The target is a dinitrogenase iron-molybdenum cofactor biosynthesis protein, or one domain of it. Its binding site combines histidine-bearing loops, a helix presenting proline and arginine, and an acidic stretch near the C-terminus.

Target sequence: MKLAIAKDGEIVSAHFGHCEKYAIFEVEGGNLARQADLLSPGHEPGRLPAFLAEHGVNAVIAGGMGPRAVDLFHANGVEVFIGIAGEIDAVAAEYAAGHLTSGESTCTQGEEGHDNCDGGCH

The starting design is a 63-residue minibinder with two helices: QSEREYYRDLYRNELILMRAFYRRKLADPNLSRRERRRLRRAQINEYHEILSYERERLAKVPQ

Predicted starting complex, target first:
Amino acid sequence: MKLAIAKDGEIVSAHFGHCEKYAIFEVEGGNLARQADLLSPGHEPGRLPAFLAEHGVNAVIAGGMGPRAVDLFHANGVEVFIGIAGEIDAVAAEYAAGHLTSGESTCTQGEEGHDNCDGGCH
Amino acid sequence: QSEREYYRDLYRNELILMRAFYRRKLADPNLSRRERRRLRRAQINEYHEILSYERERLAKVPQ
Repeated sequence: MKLAIAKDGEIVSAHFGHCEKYAIFEVEGGNLARQADLLSPGHEPGRLPAFLAEHGVNAVIAGGMGPRAVDLFHANGVEVFIGIAGEIDAVAAEYAAGHLTSGESTCTQGEEGHDNCDGGCH
Repeated sequence: QSEREYYRDLYRNELILMRAFYRRKLADPNLSRRERRRLRRAQINEYHEILSYERERLAKVPQ
């Protein structure tokens, strides 16, 4: 499976839509293989979630993302992790180890109050 | 229809879709005041993002 992390240098970008690049990882049985960064296509309305899904991305990580963008990722079958900070490789390792889950750890911390948490946490 | 007009219409439509999304979310009577304020702030942020992307895209279109 393929993981995308919004990046600002070698740290997770605080804003999903304002990064130039996405760090790409293949994740297989807890193993992690970093691929070449994927350049953002420039924003066309509603395109980023579909763009990442078309590139085979199954999960996306960023510091922040608007509720409409989260909804669009879910509509494209992409799992979303927000409220995440830190170095790209460290965050990817937490994901591959199963320690970074959408909403379970961060649901206790507060980004979960929106409709997608009501429908998608389970 | 010019390429510039095409993109202006595209971003105008995105604003319509964005406003419809937030209208639906804000119509929930069970939202707390904090949740409502968060949604309104998110809408304002997305509005500015869409306008910024429009300006960026139109700057790349040949005149």

All structures and outcomes here come from computation, not from experiment. Each step mutates the incumbent, the best design so far. Residues belong to the binder unless marked as the target's.

## Step 1: E35Q+Y53F

Glu35 has no steady partner, while Tyr53, also on helix 2, hydrogen-bonds to the target's Gly17 backbone and rests against its His18 and His43. Would E35Q+Y53F be preferred over the starting design?

No, neither is predicted to bind better, so the start stays. Phe53 lies against target His18 and Pro45, suggesting that the hydroxyl is dispensable.

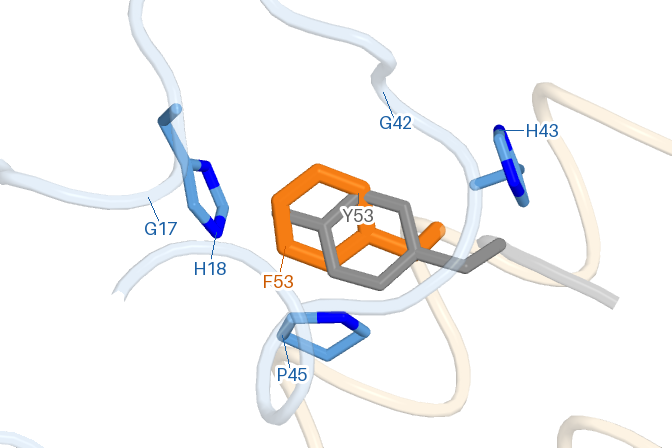
Y53F near target Gly17, His18, His43 and Pro45, with the old side chain gray, the new orange and the target blue. The close-ups each come from a single predicted structure, whose polar contacts are dashed; the text follows the consensus of the predictions, so the two can differ.

## Step 2: E46D+R57A

On helix 2, Glu46 leans on target Arg68 and forms a salt bridge with it; Arg57 grazes target Glu44. Does binding go down after E46D+R57A?

Yes, predicted binding falls. Asp46 hardly reaches target Arg68, probably being too short, and Ala57 has no steady partner. Glu14 also loses a hydrogen bond.

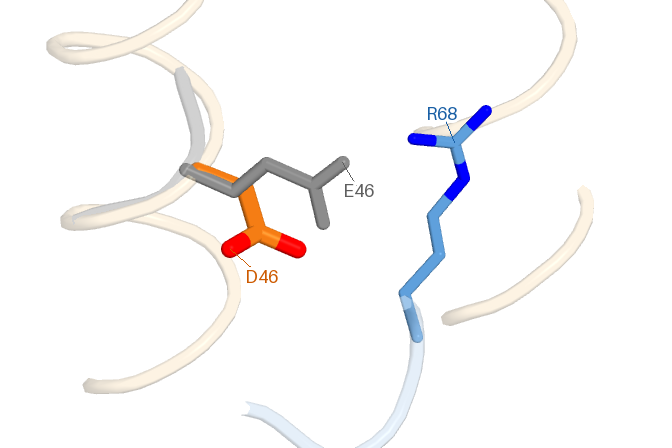
E46D beside target Arg68.

## Step 3: F21Y+Y22M

On helix 1, Phe21 contacts target Pro67, Arg68 and Asp71, and Tyr22 shares that proline. Does F21Y+Y22M lose affinity?

Yes, predicted affinity drops sharply, and the binder cannot be placed reliably. Removing a ring from the proline may be costly, though this pair cannot separate the mutations.

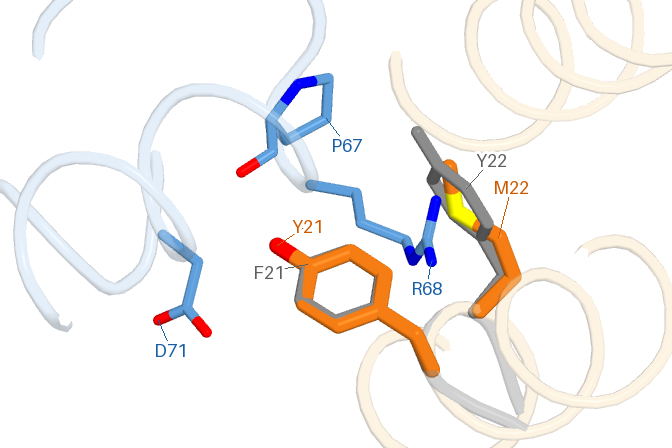
F21Y+Y22M overlaid on the earlier pose, near target Pro67, Arg68 and Asp71.

## Step 4: F21Y+L39W

Phe21 lies against target Pro67, Arg68 and Asp71, while Leu39 on helix 2 just brushes the proline. Would F21Y+L39W be preferred over the incumbent?

Yes, it is predicted to bind better and becomes the incumbent. Tyr21 keeps the packing and adds hydrogen bonds to the target's Asp71 and Pro67 backbone, while Trp39 settles against that proline. Either could help, and Y22M now looks the likelier culprit in step 3.

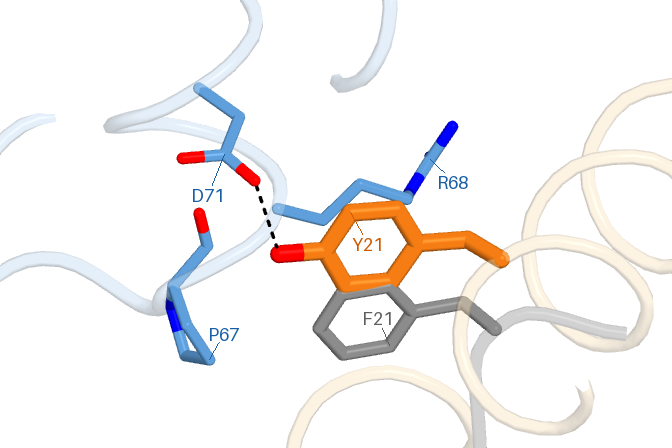
F21Y beside target Pro67, Arg68 and Asp71.

## Step 5: E14K+R57E

Glu14 on helix 1 pairs with target Arg68 and hydrogen-bonds to the target's Gly46 backbone; Arg57 now rests on target His43. Does binding weaken after E14K+R57E?

Yes, modelled binding weakens. Lys14 only skims target His43 and Glu44, and Glu57 grazes that histidine. Losing the salt bridge is a plausible cause.

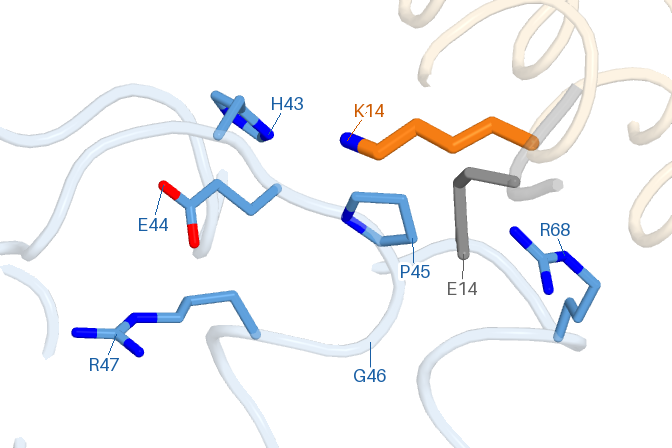
E14K near target His43, Glu44, Gly46 and Arg68.

## Step 6: E14F+E35Q

Glu14 holds target Gly46 and Arg68, and Glu35 now touches target His122. Does E14F+E35Q cost affinity?

Yes, the predicted loss is large, with no trustworthy placement. Phenylalanine can replace neither of Glu14's polar interactions, which probably contributes.

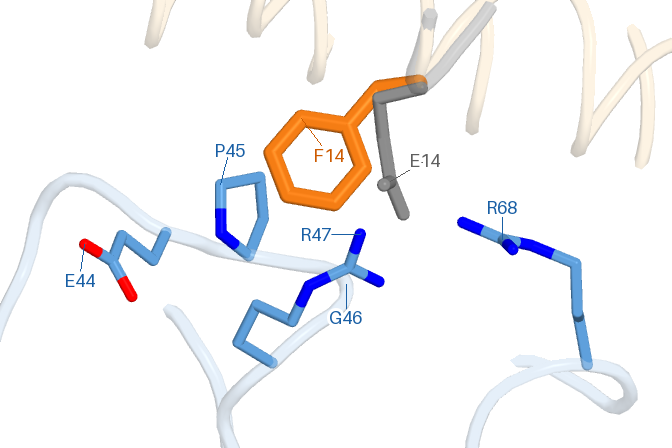
E14F overlaid on the earlier pose, near target Pro45, Gly46 and Arg68.

## Step 7: W39G+E46Y

Trp39 covers target Pro67, and Glu46 pairs with target Arg68. Would W39G+E46Y be favored?

No, the incumbent is predicted to bind far better, and the variant's position is uncertain. A ring and a charge vanish together, and glycine may also loosen the helix.

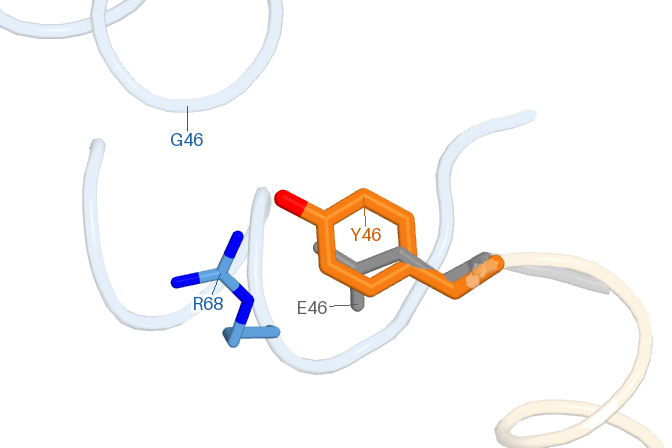
E46Y overlaid on the earlier pose, near target Gly46 and Arg68.

## Step 8: R41L+I50L

On helix 2, Arg41 grazes target Glu111 and Ile50 grazes target Arg68. Does binding go down after R41L+I50L?

No, predicted binding stays about level, and the incumbent remains. Leu41 has no steady partner, Leu50 meets target Pro45, and Leu10 meets target Glu44. Added contacts apparently need not add affinity.

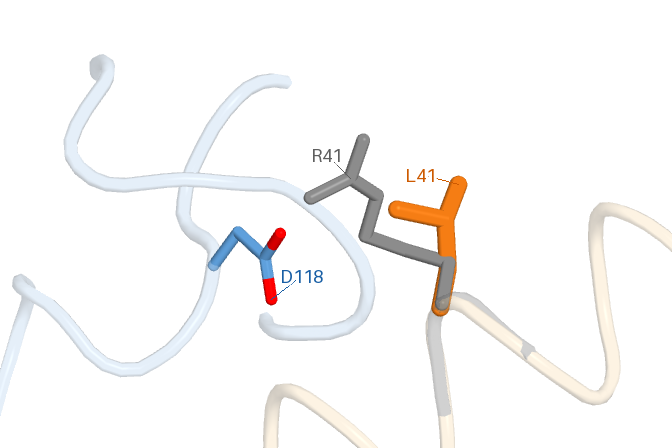
R41L near target Asp118.

## Step 9: E35Q+E46N

Glu35 touches target His122, and Glu46 bridges to target Arg68. Does E35Q+E46N lose affinity?

Yes, computed affinity falls steeply, and no dependable complex emerges. Neutral Asn46, unable to form the salt bridge, is the likelier cause, since E35Q was tolerated in step 1, albeit on a different background.

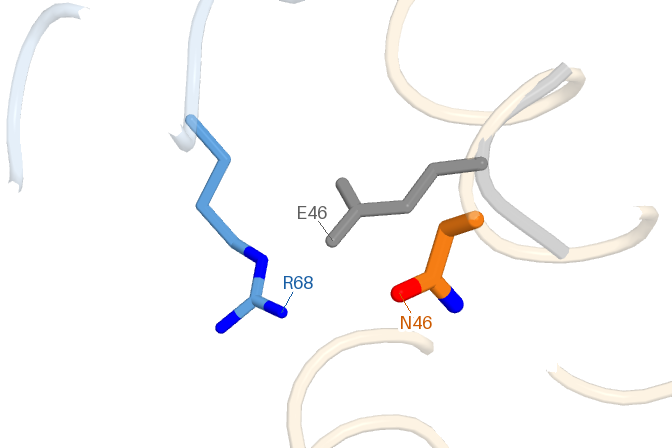
E46N overlaid on the earlier pose, beside target Arg68.

## Step 10: E46R+E56D

Glu46 pairs with target Arg68, while Glu56, further along helix 2, brushes target His43. Would E46R+E56D be preferred?

No, the incumbent is expected to bind far better. The variant has no reliable pose, but Arg46 would plausibly repel the target's arginine.

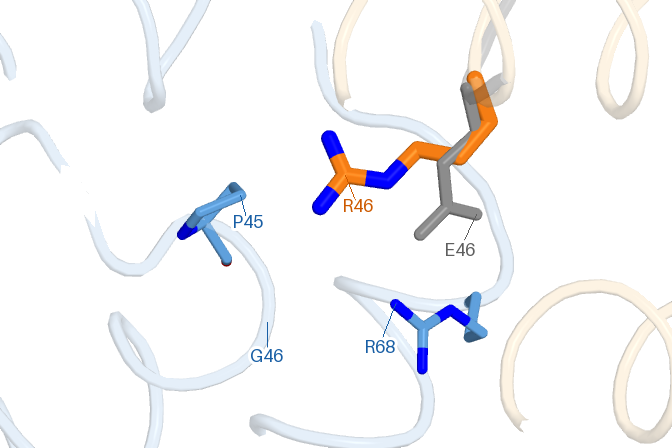
E46R overlaid on the earlier pose, near target Pro45, Gly46 and Arg68.

## Step 11: S32Q+K60N

Ser32 in the connecting loop skims target His122, and Lys60, late in helix 2, hydrogen-bonds to target His43. Does binding fall after S32Q+K60N?

No, modelled binding holds about level, and the incumbent stays. Neither new residue makes steady contact, while Glu49 gains packing against target His15. Both mutated positions seem peripheral.

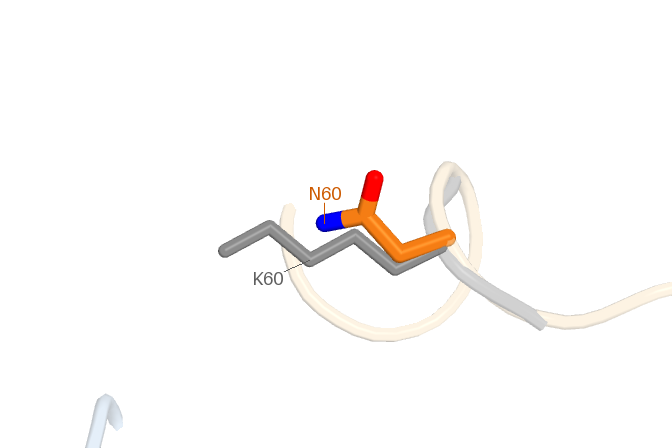
K60N, with no target residue close enough to draw.

## Step 12: E14R+R41K

Glu14 engages target Gly46 and Arg68; Arg41 scarcely reaches target Glu111. Does E14R+R41K lose affinity?

Yes, a large loss is predicted. Arg14 only grazes target Pro45 and Arg47, Lys41 lacks a steady partner, and Tyr11 and Tyr22 lose contacts. As in step 5, positive charge seems unwelcome near target Arg68.

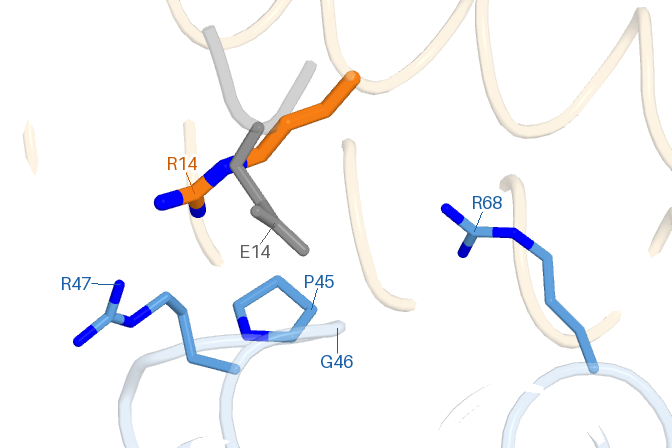
E14R near target Pro45, Gly46, Arg47 and Arg68.

## Step 13: D28N+E49D

Asp28 in the loop has no steady contact, while Glu49 on helix 2 hydrogen-bonds to target His15. Would D28N+E49D be favored?

No, the two designs are predicted to bind about equally, so the incumbent stays. Asp49 hydrogen-bonds to target His18 and touches target His122, perhaps an even trade.

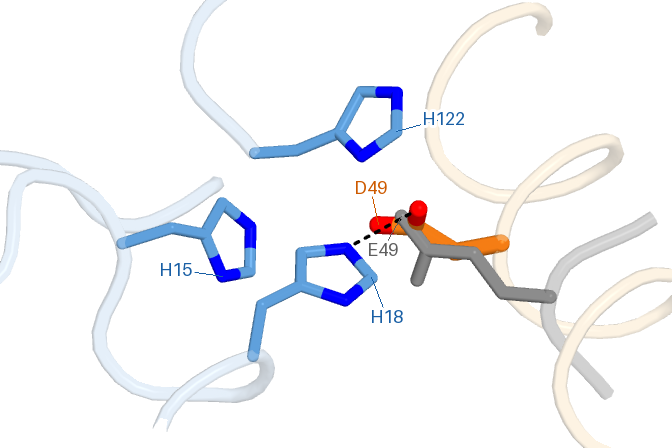
E49D among target His15, His18 and His122.

## Step 14: W39F+I50Y

Trp39 rests on target Pro67, and Ile50 brushes target Arg68. Does binding go down after W39F+I50Y?

Yes, predicted binding declines. Phe39 keeps the proline contact, and Tyr50 meets target Pro45 and hydrogen-bonds to the target's Gly46 backbone. However, the binder shifts, and Tyr11, Tyr22 and Glu46 lose their former packing, which may outweigh the gains.

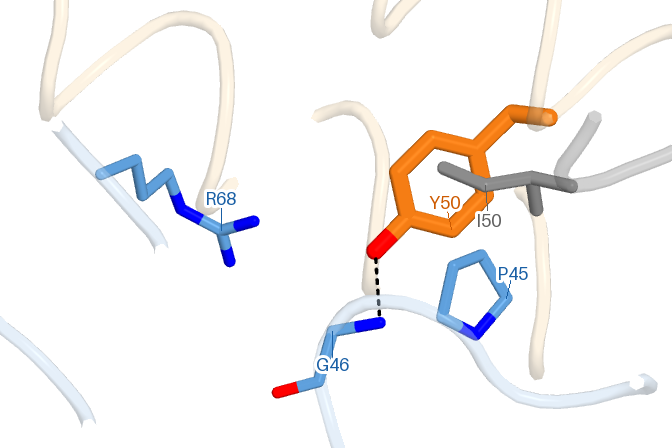
I50Y near target Pro45, Gly46 and Arg68.

## Step 15: E14D+E49D

Glu14 engages the target's Gly46 backbone and Arg68; Glu49 bonds to target His15. Does E14D+E49D lose affinity?

No, it gains predicted affinity and becomes the incumbent. Asp14 keeps the salt bridge and trades the backbone bond for packing against target Pro45. Asp49 only grazes target His18, and Tyr53 loses its hydrogen bond. Since E49D brought no gain in step 13, the shorter acid at 14 probably fits better, though it is never tested alone.

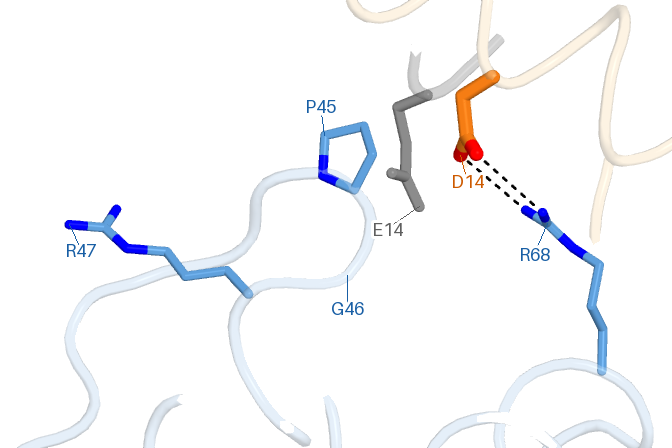
E14D near target Pro45, Gly46 and Arg68.

## Step 16: E56H+R57F

Glu56 now skims target His18, and Arg57 forms a salt bridge with target Glu44. Would E56H+R57F be preferred?

No, the incumbent is predicted to bind far better. His56 has no steady partner, Phe57 merely brushes target His43, and Leu10 leaves target Pro45. The lost charge pair may explain part of the drop.

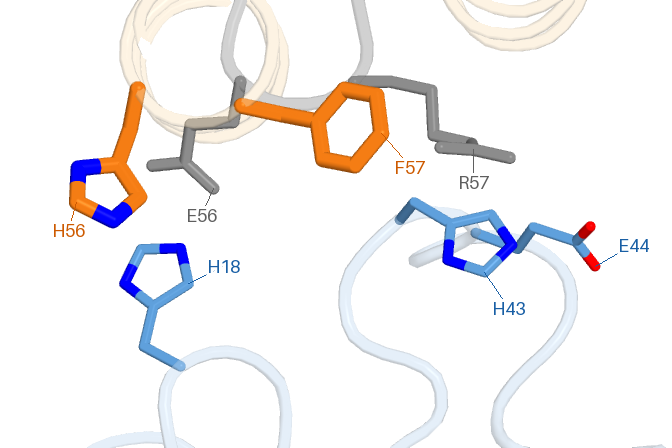
E56H+R57F near target His18, His43 and Glu44.

## Step 17: R41I+E56V

Arg41 now forms a salt bridge with target Glu111, while Glu56 grazes target His18. Does binding weaken after R41I+E56V?

No, computed binding stays about level, and the incumbent remains. Ile41 just reaches target Gln109, and Val56 makes no steady contact. This salt bridge seems expendable, and the tolerance at 56 points toward R57F in step 16.

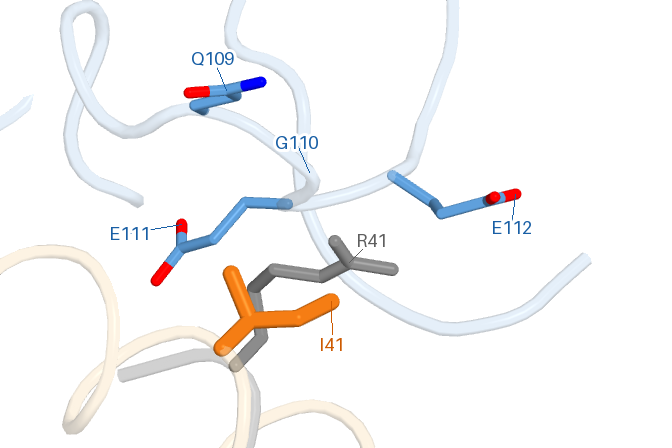
R41I near target Gln109 and Glu111.

## Step 18: D14W+W39F

Asp14 touches target Pro45 and pairs with target Arg68; Trp39 covers target Pro67. Does D14W+W39F cost affinity?

Yes, predicted affinity falls greatly. Both new rings touch their respective prolines, but the salt bridge is gone, and Leu10, Tyr11 and Met18 lose packing. Bulky Trp14 may push helix 1 out of place.

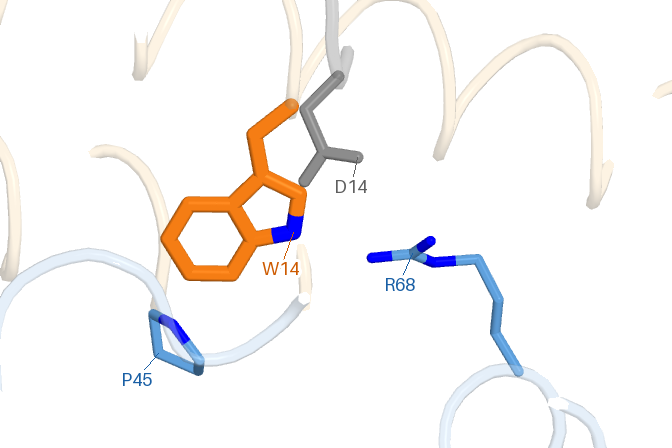
D14W beside target Pro45 and Arg68.

## What the target wants

The best design carries E14D+F21Y+L39W+E49D and is predicted to bind far better than the start, with a confidently modelled interface.

Final sequence: QSEREYYRDLYRNDLILMRAYYRRKLADPNLSRRERRRWRRAQINEYHDILSYERERLAKVPQ

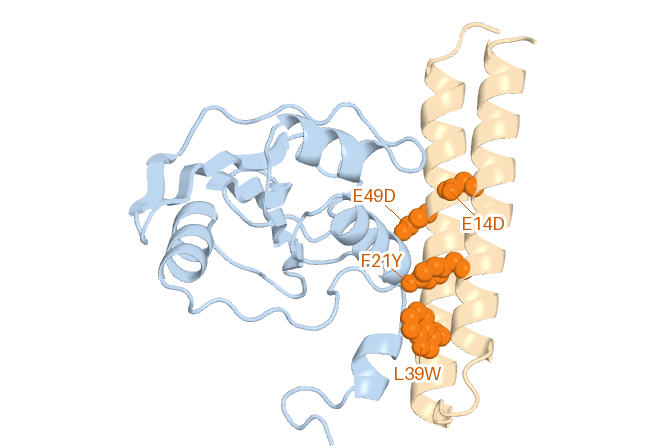
The final complex, with the target pale blue, the binder pale orange and the E14D+F21Y+L39W+E49D side chains as orange spheres.

The predictions favor two acids facing target Arg68, aspartate at binder position 14 and glutamate at 46, with Met18 packed alongside. Around target Pro67 they favor aromatic rings: Tyr22 and Trp39 for packing, and Tyr21 for hydrogen bonds to that proline's backbone and target Asp71. Leu10 and Tyr11 cover target Pro45, either tyrosine or phenylalanine at 53 meets target His18, and Arg57 pairs with target Glu44.

Positions 28, 32, 41, 49 and 60 appear tolerant of the substitutions tried. Because mutations came in pairs, individual preferences remain inferences, but the predictions argue against basic or aromatic residues at 14, shortening or removing the acid at 46, stripping the rings from 22 or 39, and replacing Arg57.